Side-chain swaps in a minibinder against YbeY

The target is the endoribonuclease YbeY from a Rhodospirillaceae bacterium.

Target sequence: MDKSFFVDVTIDIAVERDVPSNIADAIKKVTRLAWHKIDMGNFSAELSMLLTTDAQVSRLNKDYRNKDKPTNVLSFSAADNSACLPDGVPVLLGDVVLGFETIREEAARHGKTFLDHACHLSVHGVLHLAGFDHATDESANEMQGLEIAVLAAAGIGDPYHTWVDAVE

Starting binder sequence: MELEVYFQSSPLYNKVIFVLGDVMLLVRQEKGGKEYNLRITHKGEEIRVILKKELTKEEAREIAEAVKQ

This is the structural model for those sequences.
């Protein structure tokens, strides 16, 4: 089997009427671009994306005590051992969950479209599943650089438009 | 013939992968949900099916054998 990337994007029925009609396709596109850009190796992978309500995100956050993750996006890394998988069997990376109301509020506050902000957070969540973090200035710069590059490839502006000033 | 089975559970989903040769069946179920999303992959082609019940190993083998034909 060839190296493949399987992504499923689910839009919760509770938010479906309030999001852009192309949101699932946009998230899928930037997620695939992110995985390609980070080039983790010669293996197939799978992940799931869920866009849902803040209530659902809050419930998941409480149940799993995710203290260091953003409330607008949660990432649940798989606790799998993938070392013995046959060729073409995907490593199950885990799940990314996006909170609709918080994303909408943040997008409005920062003058971004909902779609652009949701795409940025989707890329952010994928990078977390892949093991990137922003705990130090160096890791933050690396992670942000990857996010900017992926979003630019999708025609989405730099989400860190004051990034140079902040890095100083 | 040997049907390989791999599974994973997360806060959101149960996922099961069945493999027979070059055929792969990836089944995803939302926890608390009644539907199973089946993705069948063979030779770069993909079919997606929604099921109302979980596949048994015997059913998965039958599907995989039919796809290889």
């Amino acid at each position: 089997m060839d190296k493949s990337f399987f992504v499923d994007v689910t839009i919760d029925i509770a938010v479906e009427r309030d999001v852009p009609s192309n949101i699932a396709d946009a998230i899928k596109k930037v997620t695939r671009l992110a995985w390609h850009k980070i080039d983790m190796g010669n293996f197939s992978a799978e992940l799931s994306m869920l866009l849902t309500t803040d209530a659902q995100v809050s419930r998941l956050n409480k149940d799993y005590r995710n203290k260091d993750k953003p409330t607008n996006v949660l990432s649940f890394s798989a606790a799998d051992n993938s070392a013995c998988l046959p060729d073409g069997v995907p490593v199950l990376l885990g799940d990314v969950v996006l909170g609709f109301e918080t994303i909408r509020e943040e997008a409005a506050r920062h003058g971004k479209t909902f779609l652009d902000h949701a795409c940025h957070l989707s890329v952010h969540g994928v990078l977390h599943l892949a093991g990137f973090d922003h705990a130090t200035d160096e890791s933050a710069n690396e992670m942000q650089g990857l996010e900017i590059a992926v979003l630019a490839a999708a025609g989405i502006g730099d989400p860190y438009h004051t990034w140079v000033d902040a890095v100083e | 013939m040997e049907l390989e089975v791999y599974f994973q559970s997360s806060p959101l989903y149960n996922k099961v992968i069945f493999v027979l040769g070059d055929v792969m069946l990836l089944v995803r179920q939302e926890k608390g949900g009644k539907e199973y999303n089946l993705r069948i992959t063979h030779k770069g082609e993909e079919i997606r099916v929604i099921l109302k019940k979980e596949l048994t190993k015997e059913e998965a083998r039958e599907i995989a054998e039919a796809v290889k034909q």

All structures and binding outcomes described here are computed, and none has been checked by experiment.

The first variant makes two swaps in the binder, P11A and M24L. Pro11 lies in a loop against the target's Tyr64 and Phe76, while Met24, on the third strand, rests on the target's Phe6 and Pro90. Predicted affinity is about the same, so the starting design remains the template, the best design so far and the one on which the next swaps are made. The binder shifts: Ala11 keeps both aromatic neighbors and adds a backbone hydrogen bond to target Asp95, and Leu24 moves to target Val89. Binder Leu12 loses touch with target Val97, and the gains and losses may simply cancel.

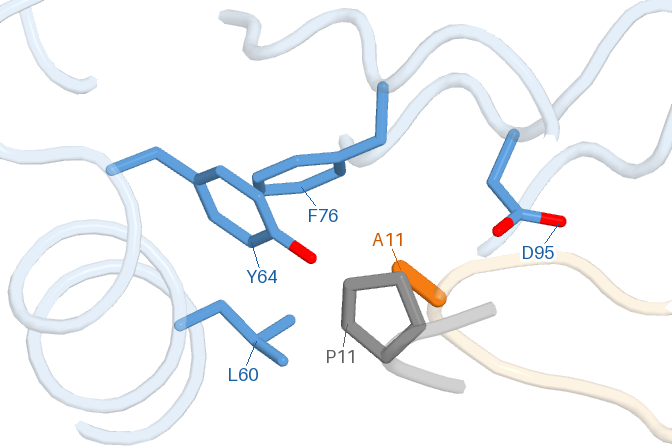
P11A beside target Leu60, Tyr64, Phe76 and Asp95, with the old side chain in gray, the new one in orange and target residues in blue. Each close-up shows one of several predicted models, with close polar atoms joined by dashes; a bond that most other predictions lack is treated as absent in the text.

K52N replaces a loop lysine of the binder that has no lasting contact with the target. The variant is less likely to bind, by the model, and is dropped. Asn52 is no more engaged than the lysine. A few contacts change elsewhere, including the loss of binder Tyr6 against target Val89, but nothing at the swapped position explains the result.

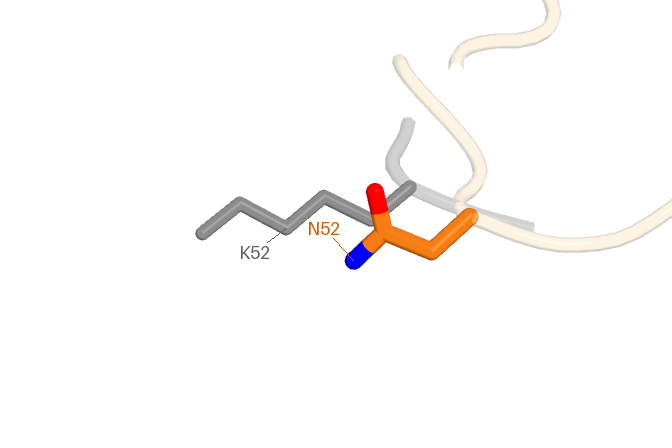
K52N, with no target residue near enough to be drawn.

L12F alters a binder loop residue that nestles among the target's Leu50, Leu60, Asp95 and Val97. Predicted affinity is lower, and the template stands. The model can no longer place the binder with confidence. Phenylalanine is hydrophobic like leucine, but its broad, rigid ring may fit poorly in this largely aliphatic site.

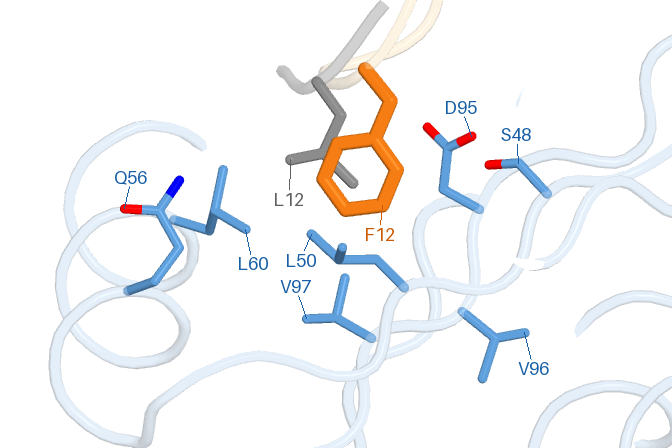
L12F with the surrounding target residues, including Leu50, Leu60, Asp95 and Val97.

E30K reverses a charge on the binder's third strand, where Glu30 makes no regular contact with the target. By the model, this variant is more likely to bind, and it becomes the template. Lys30 forms a salt bridge with target Asp12. The likely benefit is that a positive side chain now faces an acidic part of the target, which had little to offer a glutamate.

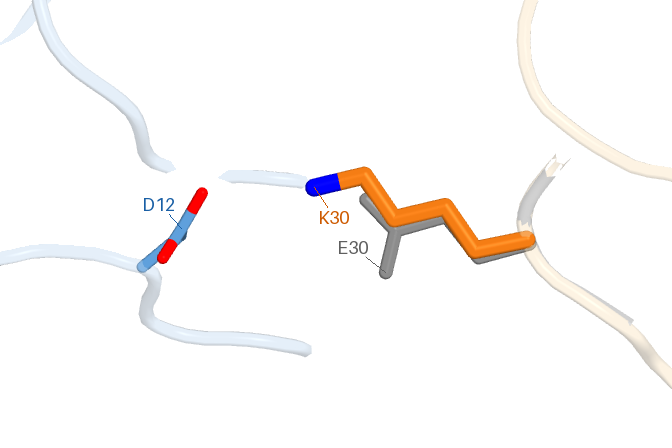
E30K and target Asp12.

P11A is next tried alone, taking away the proline ring that lies against target Tyr64 and Phe76. Predicted affinity falls, and proline stays. Ala11 still touches both rings, and its backbone hydrogen bonds to target Tyr64 and Asp95. However, the binder shifts, separating its Tyr6 from target Val89, its Gln8 from target Ala78 and its Leu12 from target Val97. Unlike proline, alanine has a backbone NH to donate, but the new bonds apparently do not repay the lost packing.

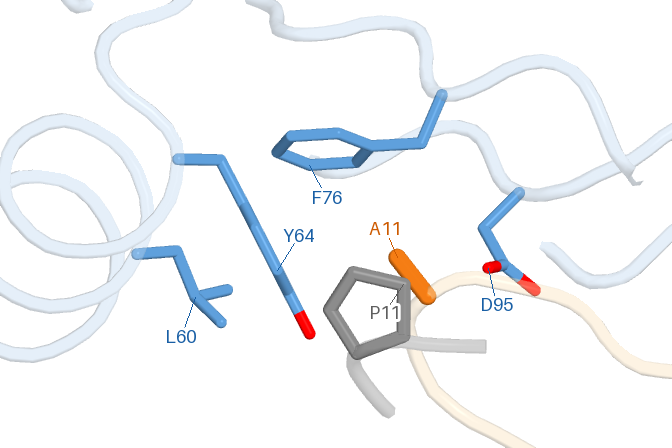
P11A near target Leu60, Tyr64, Phe76 and Asp95.

Y6L and R48K come together. Tyr6, on the binder's first strand, covers Leu85, Pro86 and Val89 in a target loop. Arg48, on the fifth strand, forms a salt bridge with target Asp8 and lies near the like charge of target Lys28. The model rates the pair less likely to bind, and neither swap is kept. Leu6 exchanges the tyrosine's partners for target Leu92, while Lys48 loses the salt bridge and remains near Lys28. Binder Lys30 also parts from target Asp12. Either swap could account for the decline.

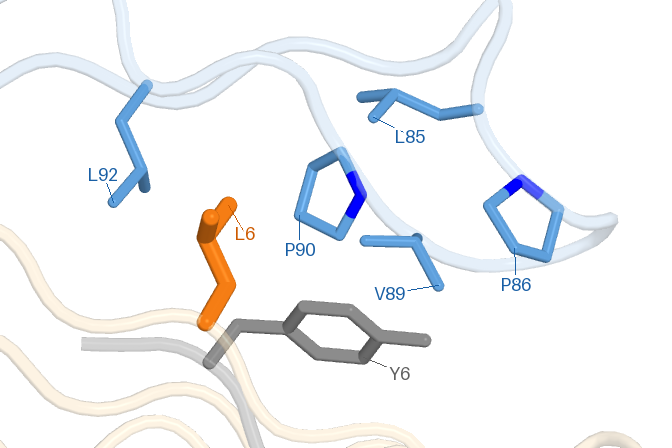
Y6L with target Leu85, Pro86, Val89, Pro90 and Leu92.

Another variant combines Q8M, P11K and M24Q. The binder's Gln8, on the first strand, touches target Ala78 and Leu92 and hydrogen bonds to the Leu92 backbone. Pro11 meets target Tyr64 and Phe76, and Met24 meets target Phe6 and Pro90. Predicted affinity is lower, so the template is unchanged. Met8 lies against target Leu85 and Leu92 but cannot make the glutamine's hydrogen bond. Lys11 keeps Phe76 and gains a backbone bond to target Asp95, but leaves Tyr64. Gln24 trades its nonpolar contacts for a hydrogen bond to the backbone of target Gly88. These losses may outweigh the gains, though no single swap can be blamed.

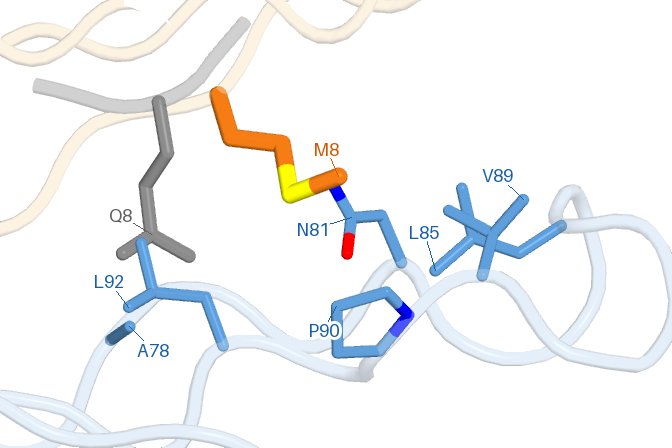
Q8M among target residues including Ala78, Leu85 and Leu92.

V16T adds a hydroxyl group on the binder's second strand, at a position with no persistent target contact. Predicted affinity rises, and Thr16 joins Lys30 in the template. The threonine makes no persistent contact either. Both residues are β-branched and suit a strand, so an effect within the binder is possible, but the interface gives no explanation.

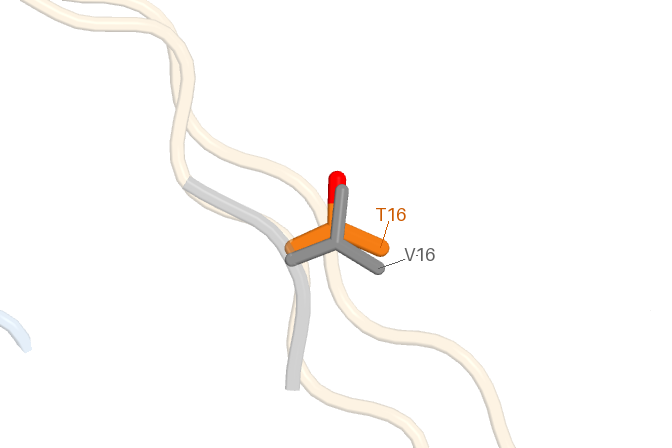
V16T, with no target residue close enough to appear.

P11A is now applied to this template, in which Pro11 still sits against target Tyr64 and Phe76. The variant is less likely to bind, by the model, and is set aside. Ala11 again makes backbone hydrogen bonds to target Tyr64 and Asp95 as the binder shifts. Binder Gln8 and Ser10 gain contacts around target Leu92, while Tyr6, Leu12 and Tyr13 lose their packing against target Val89, Val97 and Asp95, respectively. As before, the rearrangement seems to cost more than it returns.

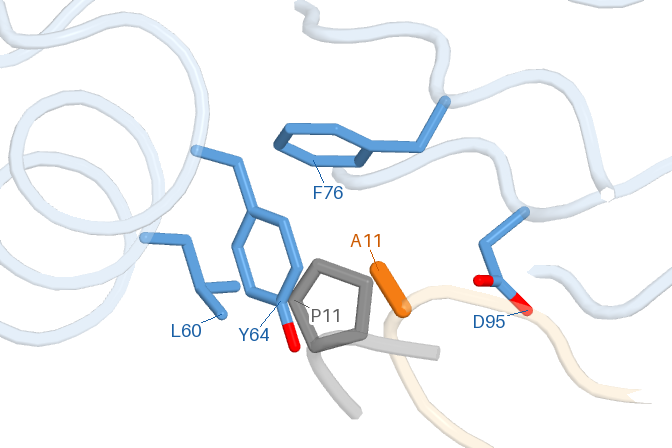
P11A and the nearby target residues Leu60, Tyr64, Phe76 and Asp95.

K15M removes a charge from the binder's second strand. Lys15 forms salt bridges with target Glu46 and Asp95, hydrogen bonds to target Ser48, and lies along Glu46 and target Leu92. Predicted affinity hardly changes, and the template keeps its lysine. Met15 retains only the packing against Glu46 and Leu92. The binder shifts, and its Gln8 gains hydrogen bonds to the backbone of target Pro90 and Leu92, which may offset the lost polar contacts. The lysine's long nonpolar stem may also have been supplying much of its value.

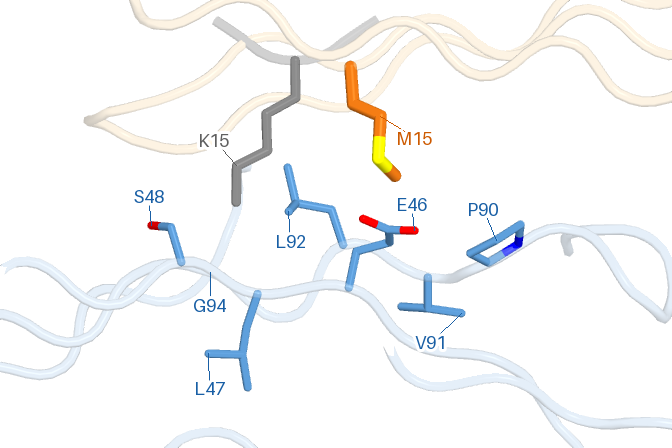
K15M with target residues including Glu46, Ser48 and Leu92.

Y6I and L12T change the binder's Tyr6, which covers target Leu85, Pro86 and Val89, and its Leu12, which sits among target Leu50, Leu60, Asp95 and Val97. Predicted affinity is far lower, and both swaps are discarded. No reliable placement of the binder emerges. Isoleucine lacks the tyrosine's broad face, and threonine is shorter and more polar than leucine. Two hydrophobic patches are probably disturbed at once, although their shares in the result cannot be separated.

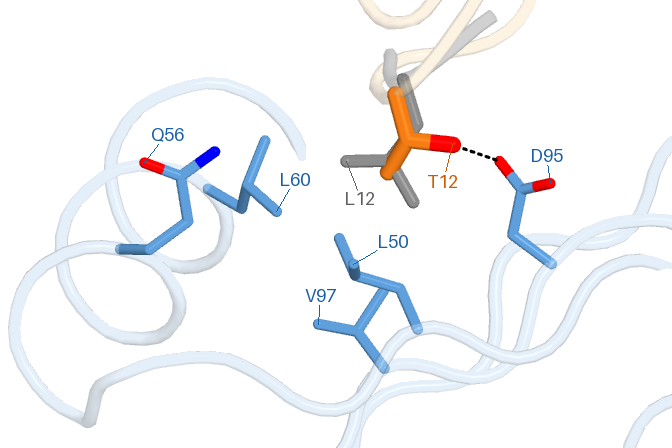
L12T with target Leu50, Gln56, Leu60, Asp95 and Val97.

Y13H puts a smaller, more polar ring on the binder's second strand, where Tyr13 leans on target Ser48 and Asp95. The model finds this variant much less likely to bind, and the template is retained. His13 hydrogen bonds to Asp95 but loses the tyrosine's packing. The binder shifts and gains backbone bonds elsewhere, while its Tyr6 leaves target Val89, its Leu12 leaves target Val97, and its Lys15 loses the bond to Ser48. The tyrosine's bulk may help support the arrangement that this template adopts.

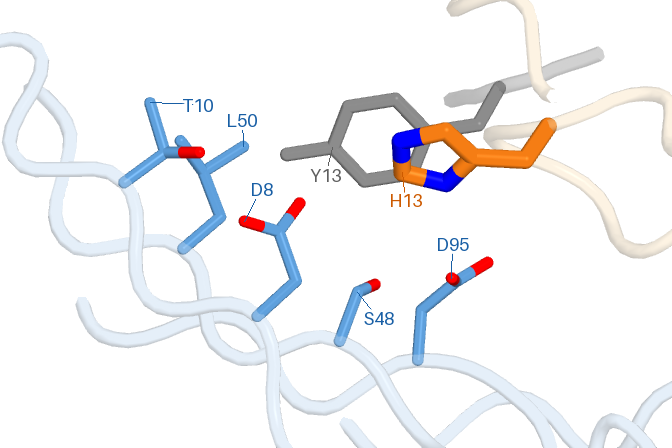
Y13H with target Asp8, Thr10, Ser48, Leu50 and Asp95.

P11A and Y13H are then combined with I17T. In the template, Pro11 touches target Tyr64 and Phe76, Tyr13 touches target Ser48 and Asp95, and Ile17, on the second strand, touches target Val89, Pro90 and Leu92. Predicted affinity is higher, and all three swaps enter the template. Ala11 bonds through its backbone to Tyr64 and Asp95, His13 bonds to Asp95, and Thr17 keeps only Val89. In the shifted complex, binder Gln8 hydrogen bonds to the backbone of Pro90 and Leu92, and binder Ser10 rests on Leu92.

P11A and Y13H each lowered predicted affinity when made alone on the same template, so their effects depend on context. Perhaps the smaller residue at binder position 17 lets the shifted binder settle, but I17T is not tested alone and the gain belongs to the combination.

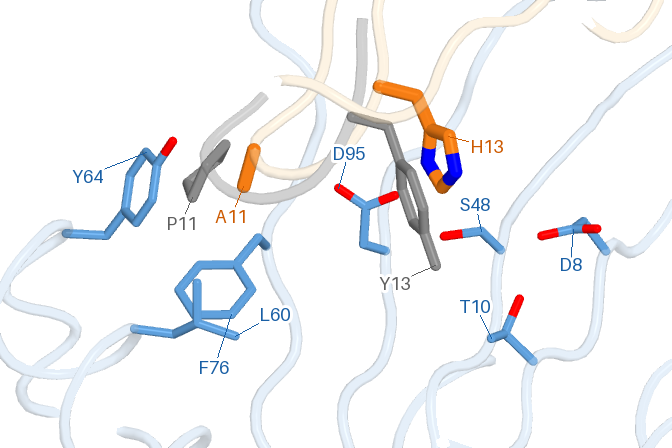
P11A and Y13H with target residues including Ser48, Tyr64, Phe76 and Asp95.

S10Y enlarges a binder loop residue that fits against target Leu92 and Gly94 and hydrogen bonds to target Asp95. Predicted affinity drops sharply, and serine is kept. The model finds no dependable position for the binder. A serine lying against a glycine suggests a close approach to the target's backbone, probably with too little room for a tyrosine ring.

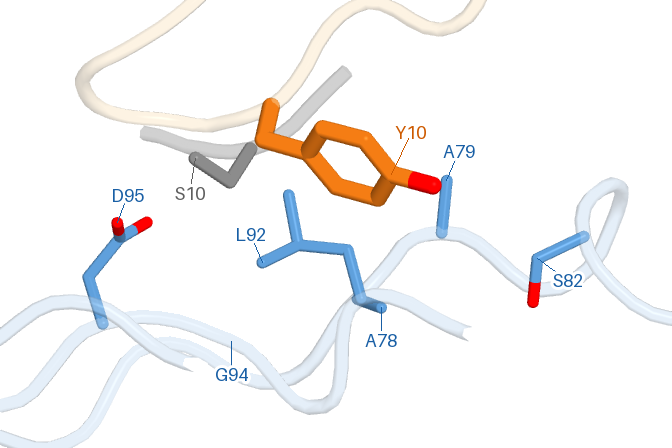
S10Y among target residues including Leu92, Gly94 and Asp95.

A11L extends the binder's Ala11, which touches target Tyr64 and Phe76 and makes backbone hydrogen bonds to Tyr64 and target Asp95. The variant is about as likely to bind, by the model, and does not replace the template. Leu11 keeps the aromatic contacts and the bond to Asp95. The bond to Tyr64 disappears, as does the contact of binder Leu12 with target Leu60. There appears to be room for a larger side chain, with no net benefit from this one.

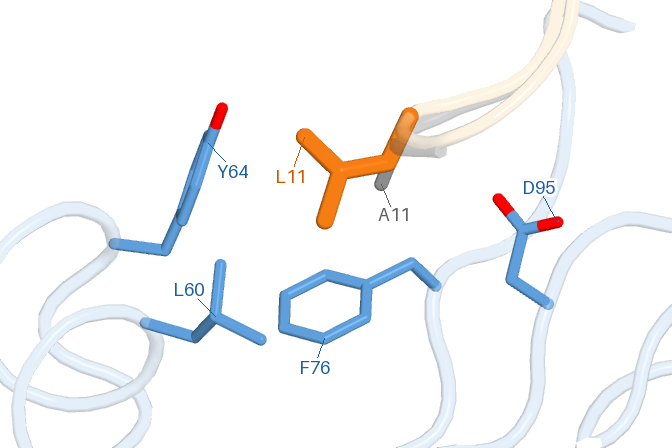
A11L beside target Leu60, Tyr64, Phe76 and Asp95.

A11I is paired with K15M. Ala11 has the contacts just described, and the binder's Lys15 now lies along target Glu46, forms a salt bridge with it and hydrogen bonds to the backbone of target Pro90. Predicted affinity is higher, making this variant the template. Ile11 rests on target Tyr64 and Phe76 and keeps the backbone bond to target Asp95, while Met15 lies against Glu46 and target Leu92. Binder Tyr6 regains target Val89 and binder Leu26 meets Glu46, although His13 loses its bond to Asp95. Better nonpolar packing is a plausible cause. K15M was neutral on an earlier template, but neither swap is isolated on this one.

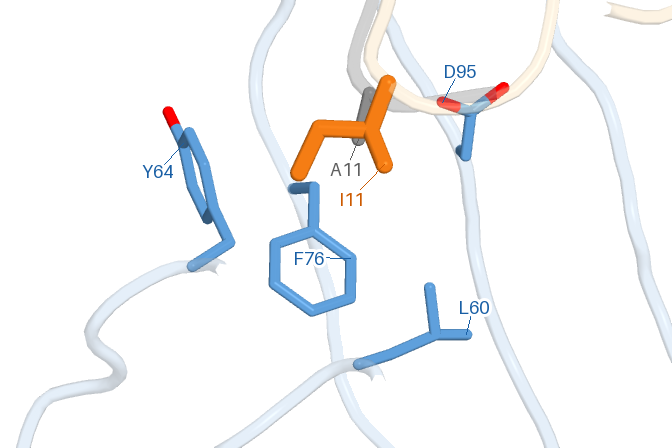
A11I with target Leu60, Tyr64, Phe76 and Asp95.

I11R brings a long, charged side chain to the binder position where isoleucine touches target Tyr64 and Phe76. Predicted affinity stays level, and Ile11 remains. Arg11 gives up Tyr64 but keeps Phe76 and the backbone bond to target Asp95. It also reaches the backbone of target Leu60 with a hydrogen bond, and binder His13 bonds to Asp95 again. These polar gains may balance the lost aromatic contact.

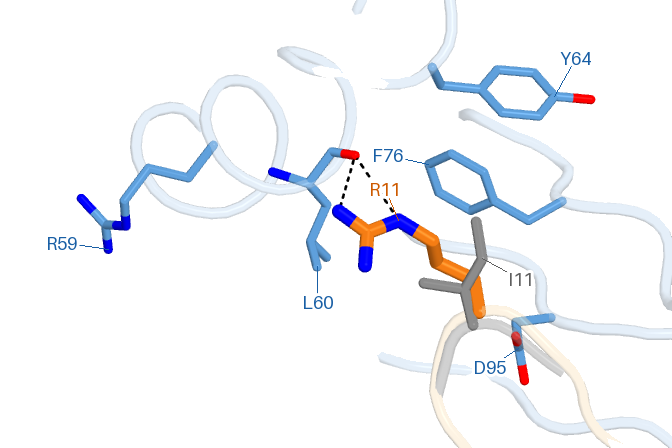
I11R with target Arg59, Leu60, Tyr64, Phe76 and Asp95.

M15Y introduces an aromatic ring where the binder's Met15 lies against target Glu46 and Leu92. The variant is less likely to bind, by the model, and methionine is retained. Tyr15 keeps both neighbors and adds a hydrogen bond to Glu46, but binder Leu26 loses Glu46 and binder Tyr6 loses target Val89. The rigid ring may disturb packing that a flexible lysine or methionine can accommodate.

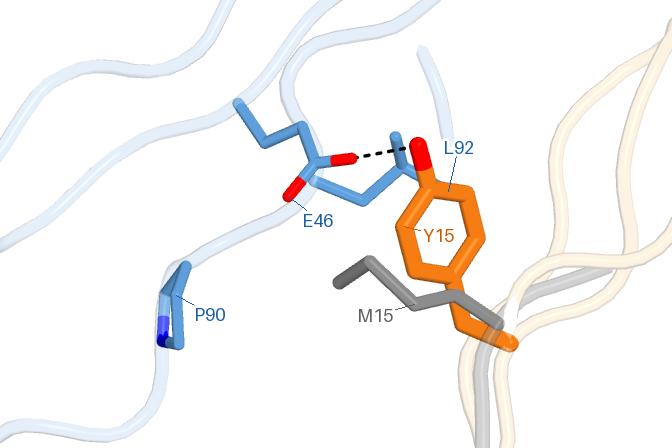
M15Y with target Glu46, Pro90 and Leu92.

The best design overall is the template formed by A11I and K15M. It differs from the start by P11I, Y13H, K15M, V16T, I17T and E30K. Its predicted affinity is far higher than that of the starting design, and its interface is modelled with confidence.

Final binder sequence: MELEVYFQSSILHNMTTFVLGDVMLLVRQKKGGKEYNLRITHKGEEIRVILKKELTKEEAREIAEAVKQ

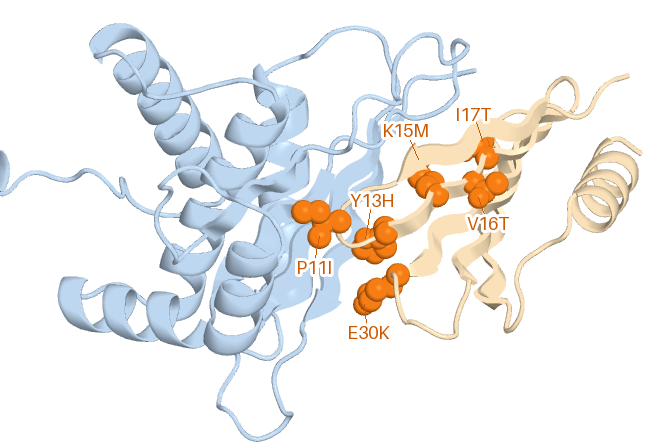
The whole final complex, with the target in pale blue, the binder in pale orange and the side chains that differ from the start as orange spheres.

Against this target, the predictions favor a closely fitting binder loop around the target's Asp95. Binder position 10 suits a small hydrogen-bonding residue such as serine, and position 12 suits leucine, packed against target Leu50. Larger rings at either position are best avoided. Position 11 is more tolerant in the later templates, where alanine, leucine, isoleucine and arginine all touch target Phe76 and bond to Asp95 through the backbone. Alanine at 11 and histidine at 13 are unfavorable as lone swaps, and are carried forward only together with threonine at 17.

Along the target's stretch from Leu85 to Leu92, the predictions favor the broad ring of binder Tyr6 and the backbone-binding amide of binder Gln8, although both were replaced only alongside other swaps. Binder position 15 suits a long, flexible side chain such as methionine better than tyrosine.

The target's acidic residues are best met, by the model, with positive side chains. Binder Arg28 and Arg39 pair with target Glu46 in the final complex, and lysine is preferred to glutamate at binder position 30, where it first pairs with target Asp12 and ends up bonded to target Thr10. Away from the interface, Thr16 and Lys52 of the binder are favored for reasons the contacts do not reveal. Throughout, the predictions give little reward for a new hydrogen bond that comes at the expense of established packing.